Variants of a minibinder against nicotinamidase

Target sequence, nicotinamidase: MDSSVRALIVVDMQPDFMEGGPLATQAGASILPSVAERMKSEDYASIVATQDWHPAGHVSFASEHNAEPFSVIDLYGHDQVLWPDHCIQGTEGAALHPDLPWQRVSAIIRKGDNPRVDSYSGFLNNWGPDGNRPPTGLAGWLRERGITHVDCCGLARDFCVKWTAEDAAAAGFETRFLWTLTRPVDDGNDDNVRADLEKAGVQVLDTAG

Starting binder, 69 residues: GVNEMVRIAEKIRKMTPSRMRIEIEKFRERFRDELSDPLAFMLRRTIKLDDELLIKHLDEVIKFLKSRQ

Co-folded model of the target and the binder:
Amino acid sequence: MDSSVRALIVVDMQPDFMEGGPLATQAGASILPSVAERMKSEDYASIVATQDWHPAGHVSFASEHNAEPFSVIDLYGHDQVLWPDHCIQGTEGAALHPDLPWQRVSAIIRKGDNPRVDSYSGFLNNWGPDGNRPPTGLAGWLRERGITHVDCCGLARDFCVKWTAEDAAAAGFETRFLWTLTRPVDDGNDDNVRADLEKAGVQVLDTAG
Amino acid sequence: GVNEMVRIAEKIRKMTPSRMRIEIEKFRERFRDELSDPLAFMLRRTIKLDDELLIKHLDEVIKFLKSRQ
């Protein structure tokens, strides 16, 4: 495949999603060397990062609902996890992780900045009050640069990376999910994650080499 | 459907905590195609809690499922 039409999407590589953070993935920091290596490869015409970027008091925070973290509510007619406070704008935990070569990135898509709407996917916000998923603009940015193929990596496998890959495929991109370059919040749903990705037409790459 | 999920979850609620964990895993498997990502995730978190919190969270799951009936 011609690298001139392929982009890498590096999803939410931020300290708040890694060991010691409020919303730690399982061994999230362990993928840093491999993600860095992938970002340095010559396989991509463009590299894009997504960045979870919430105002304080965001609607997705359990603290805003006097609820236990990791419970589920109805939000505008859809199931919504209530998360610990995380990735609050301007904090160290919301920064892109310093060990990755961000100088190779062409665009950074900040998501979840609307205080009333969460955003797992780098392509579309979650459902807003009007029942629509507002676009982030990532699809247009990629199309204008002639990108037709995307690879997804980062955190978390079971939410932001999964939803990003599914939305990429739905937007018409030939999509690969770099399984070993992701880490989950909870690996107990990994079989469902694989099944859902395959159903969406996403190619799951699960290789040691 | 949701009515069956409520019925089974209420049966699970009457069990010992160690049995609840086993039956919640069976519940997740049985309804895997009907569970949203958020709800499947919540059920995974629930089985990892100590007994007191497990029961509290199972009650919240039942309440949530009933809201969908």

The target site combines a hydrophobic patch (Phe70, Val72, Val81, Trp83, Phe159, Val185) with acidic residues (Glu68, Asp74, Asp79, Asp186) and a polar stretch around Asn189 and Asn192. The binder meets it mainly with helix 3, joined by the preceding loop and helices 2 and 4. All structures and outcomes here are computed predictions, untested by experiment. Each binder mutant is made from and compared with the parent sequence, meaning the best design up to that point.

R28Y/A40Y gives a large predicted loss. Binder Arg28 hydrogen bonds to target Asn189 and the Gly188 backbone, whereas Tyr28 finds no lasting partner. Binder Tyr40 packs against target Asn189 and Asn192 and hydrogen bonds to the latter, but binder Asp37 loses its bond to target Trp163. Either mutation could be responsible.

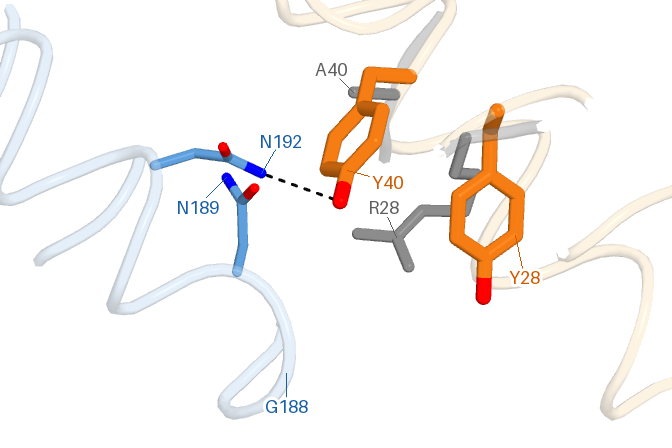
R28Y and A40Y beside target Gly188, Asn189 and Asn192, with old side chains gray, new ones orange and target residues blue. Only one of the repeated predictions is pictured each time, with dashes for its possible hydrogen bonds; a bond that most other predictions lack is treated as absent in the text.

R28Y/E60A is predicted to bind better, and both mutations enter the parent sequence. Binder Tyr28 again lacks a stable contact, while Ala60 in helix 4 just grazes target Ser71. The contacts do not explain the gain, though removing a glutamate may suit an acidic target. Since R28Y is tolerated here, A40Y becomes the likelier cause of the previous loss.

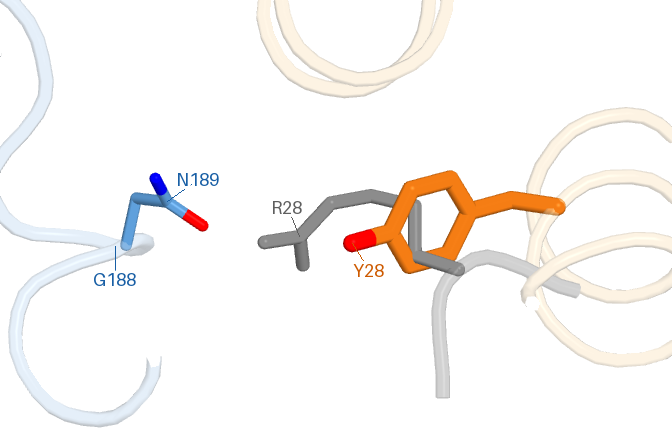
R28Y beside target Gly188 and Asn189.

R32A/F64Y is expected to hurt. Binder Ala32 gives up the arginine's marginal contact with target Asn192. Binder Tyr64 keeps the phenylalanine's packing against target Val72, Ile73 and Asp79 and adds a hydrogen bond to that aspartate. The bond may not repay the cost of taking a hydroxyl out of water, but the two mutations cannot be separated.

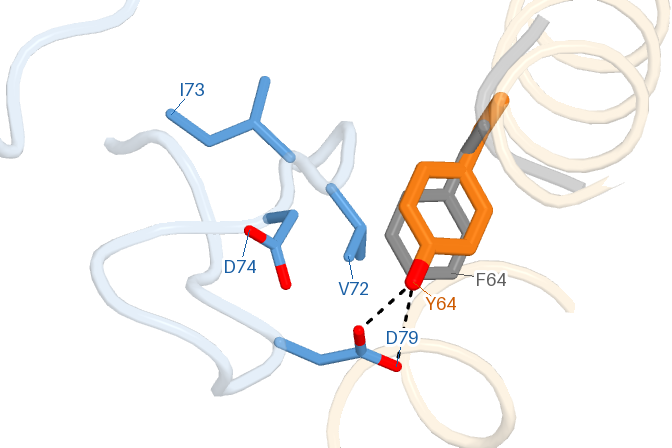
F64Y with target Val72, Ile73, Asp74 and Asp79.

R44H leaves predicted binding about the same and is not kept. Binder Arg44 forms a salt bridge with target Asp186 and rests against Asn189. The shorter, mostly neutral histidine instead lies against target Gly188 and hydrogen bonds to its backbone. This exchange, along with contacts gained elsewhere, seems to offset the lost charge pair.

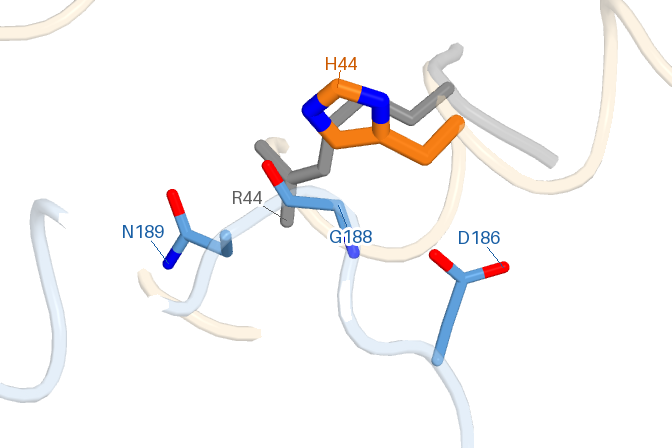
R44H with target Asp186, Gly188 and Asn189.

With D37F/L39N, the modelled interface deteriorates sharply. Binder Phe37 removes a repulsion with target Asp196 and packs widely, including against target Phe159, Lys162 and Val193. Binder Asn39 hydrogen bonds to target Asp79, where leucine only brushed Val72. These apparently favorable contacts do not account for the result. Covering charged groups with a ring, or losing a helix-friendly leucine, may cost more than they return.

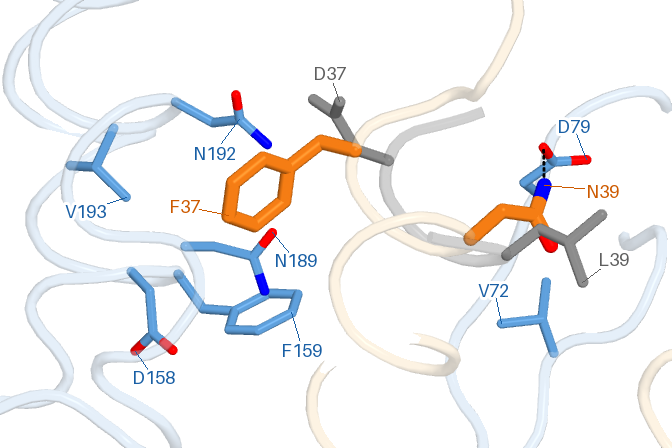
D37F and L39N among target Val72, Asp79, Asp158, Phe159, Asn189, Asn192 and Val193.

F41R/R68K is predicted to bind far worse. The mutant cannot be placed reliably on the target, so its contacts are unknown. In the parent sequence, Phe41 sits in a pocket of target Phe70, Val81, Trp83, Phe159, Val185 and Asp186, while binder Arg68 pairs with target Asp74 and Asp79. A charge in that mostly hydrophobic pocket is a plausible cause, though lysine's shorter reach at 68 may contribute.

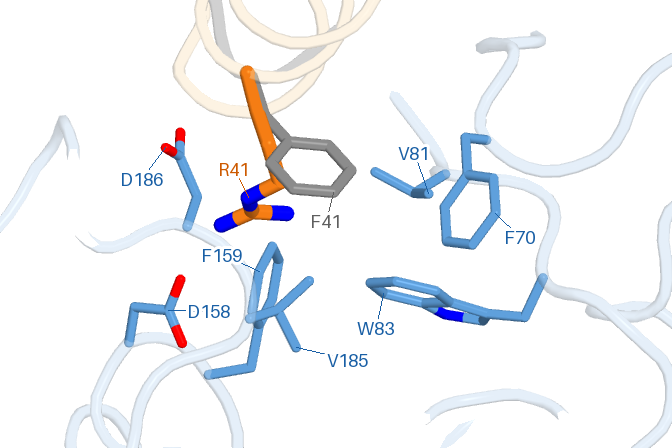
F41R overlaid on the parent's pose, with target Phe70, Val81, Trp83, Asp158, Phe159, Val185 and Asp186.

M42V is predicted to boost binding and joins the parent sequence. Valine on binder helix 3 covers the same target residues as methionine, Ser71 and Val72, and its compact side chain may do so with less flexibility to lose. Other contacts shift too: binder Tyr28 and Arg32 gain hydrogen bonds to target Asn189 and Asn192, respectively, while binder Arg44 releases target Asp186.

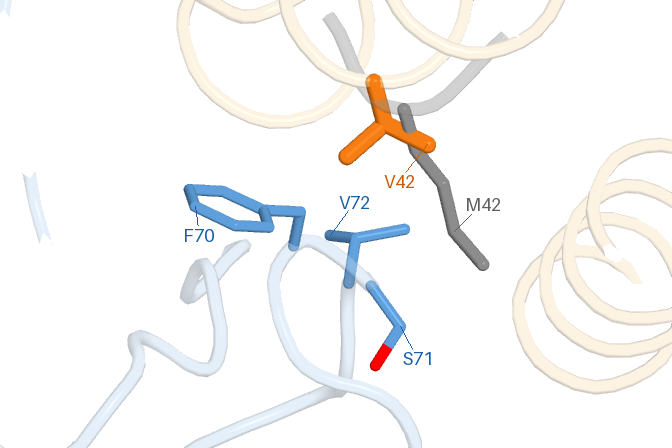
M42V against target Phe70, Ser71 and Val72.

F41W brings a predicted loss. Binder Trp41 reaches target Asn189 and hydrogen bonds to Asp158, but gives up the phenylalanine's packing with target Val81 and Trp83. The larger ring appears to trade well-matched hydrophobic partners for polar ones.

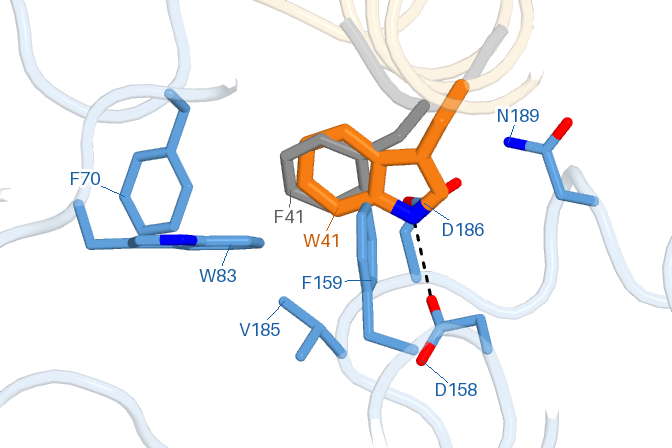
F41W with target Phe70, Trp83, Asp158, Phe159, Val185, Asp186 and Asn189.

L58F makes no appreciable difference to the modelled interface, so leucine stays. Neither side chain at this position in binder helix 4 holds a contact with the target, which fits the neutral result.

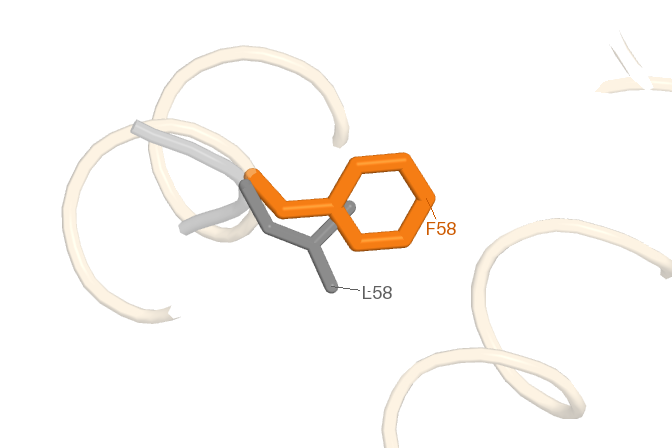
L58F, with no target residue near enough to draw.

S36K/L39K is expected to hurt severely, and no dependable model of the complex emerges. In the parent sequence, loop residue Ser36 nestles against target Asp79 and hydrogen bonds to it, while binder Leu39 skims target Val72 and Asp79. Lysines might seem suited to an aspartate, but there may be too little room for such long side chains.

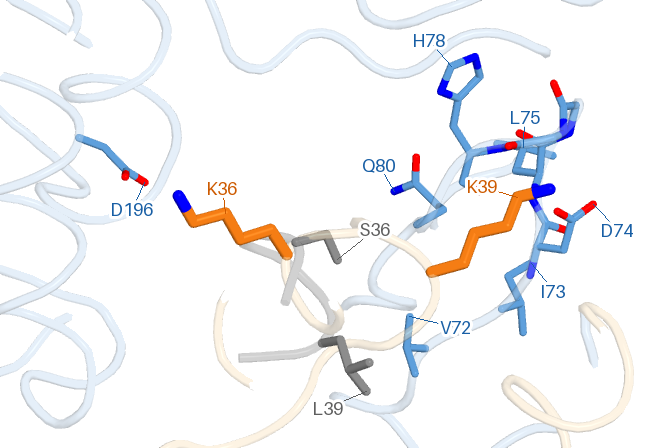
S36K and L39K overlaid on the parent's pose, with target Val72 through His78, Gln80 and Asp196.

S36K/R68N is predicted to diminish binding greatly. Binder Lys36 loses the serine's hydrogen bond and scarcely reaches target Asp79. Binder Asn68, short and neutral, loses the arginine's salt bridges to target Asp74 and Asp79 and its bond to the His78 backbone. Both mutations strip contacts from the same acidic patch, so they may share the blame.

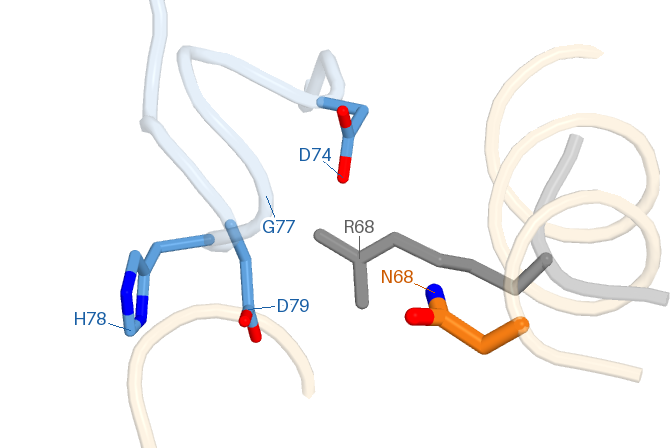
R68N with target Asp74, Gly77, His78 and Asp79.

P38K/R44Y produces a large predicted loss. Binder Pro38 fits against target Asp79, Val81 and Phe159. Lysine keeps those neighbors and extends to target Trp163, probably bringing its charge into unfavorably hydrophobic surroundings. Binder Tyr44 still lies against target Gly188 but lacks the backbone hydrogen bond that arginine makes in this parent sequence. Neither effect is isolated.

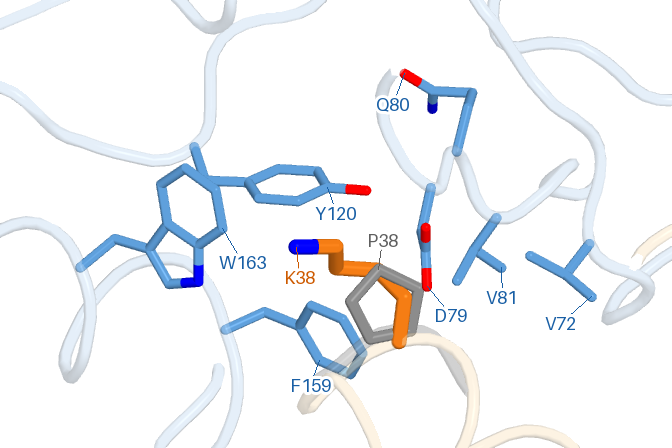
P38K with target Val72, Asp79, Gln80, Val81, Tyr120, Phe159 and Trp163.

With S36E/F41A, the modelled interface deteriorates greatly. Binder Glu36 bonds to the backbone of target Asp79 but puts like charges close together. Binder Ala41 retains only target Phe159 from the pocket that phenylalanine occupies. Charge repulsion and lost hydrophobic packing are both plausible causes.

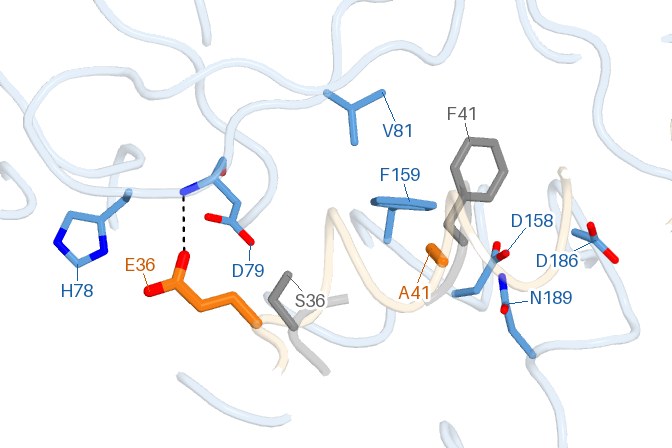
S36E and F41A with target His78, Asp79, Val81, Asp158, Phe159, Asp186 and Asn189.

F41W/K48R is predicted to bind worse. Binder Trp41 again exchanges target Val81 and Trp83 for Asp158 and Asn189, while binder Arg48 keeps the lysine's salt bridges to target Asp186 and Asp187. The outcome resembles F41W alone, suggesting that tryptophan causes the loss and K48R changes little.

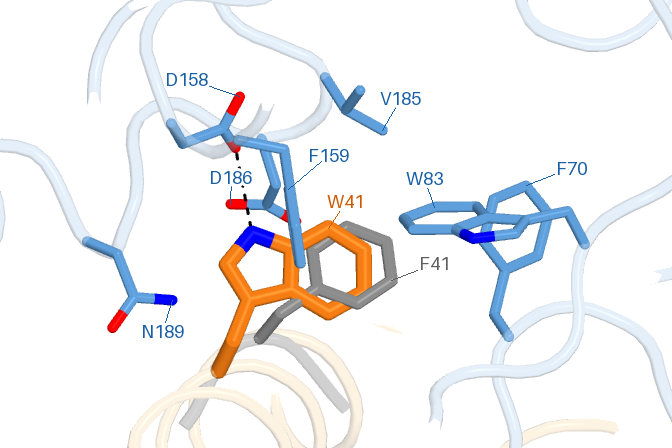
F41W in the double mutant, with target Phe70, Trp83, Asp158, Phe159, Val185, Asp186 and Asn189.

A40Y/T46I is expected to hurt badly. Binder Tyr40 only grazes target Asn189 and Asn192, and binder Tyr28 and Arg32 lose their hydrogen bonds to those asparagines. Binder position 46 has no persistent target contact before or after. Both mutants carrying A40Y fare far worse, which suggests that a bulky ring fits poorly here, although it is never tested alone.

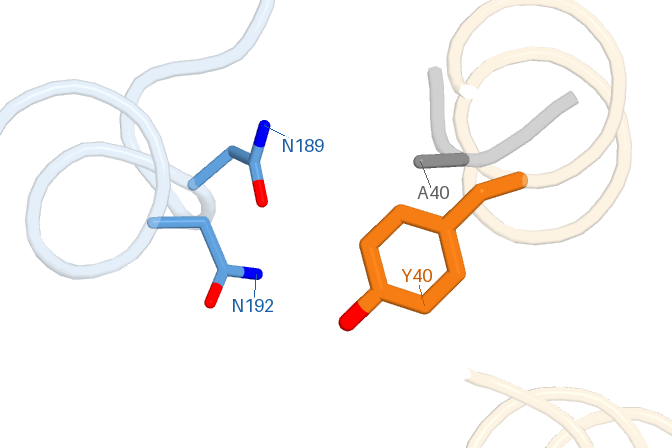
A40Y beside target Asn189 and Asn192.

The best design overall carries R28Y/M42V/E60A. It is predicted to bind far better than the starting binder, and its interface is modelled with confidence.

Final binder sequence: GVNEMVRIAEKIRKMTPSRMRIEIEKFYERFRDELSDPLAFVLRRTIKLDDELLIKHLDAVIKFLKSRQ

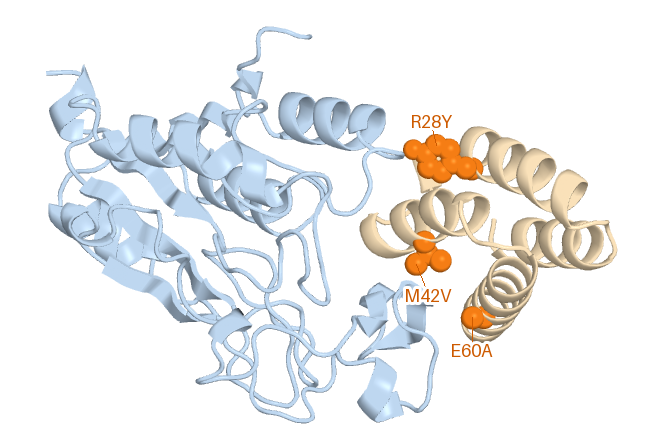
The whole final complex, with the target pale blue, the binder pale orange and the side chains from R28Y/M42V/E60A as orange spheres.

The predictions favor a binder with a closely fitted hydrophobic center on helix 3. Phenylalanine at 41 suits the target pocket around Phe70, Val81, Trp83 and Phe159, with binder Pro38 alongside and a compact valine at 42 against target Ser71 and Val72. Binder Phe64 extends the packing to target Ile73.

Around that center, the favored design meets the target's acids with a small hydrogen-bonding residue and with positive charges: binder Ser36 at target Asp79, binder Arg68 at target Asp74 and Asp79, binder Lys48 at target Asp186 and Asp187, and binder Lys56, never varied, at target Glu68. Binder Tyr28 and Arg32 hydrogen bond to target Asn189 and Asn192, and alanine is favored at binder position 60, at least together with Tyr28.

On the binder, the predictions disfavor tryptophan at 41. On the less direct evidence of double mutants, they also disfavor a charged or tiny residue at 41, long charged residues at 36 or 38, a bulky ring at 40, and replacing Leu39 or Arg68. Added contacts alone are a poor guide, since several mutants gain hydrogen bonds or packing and are still predicted to bind worse.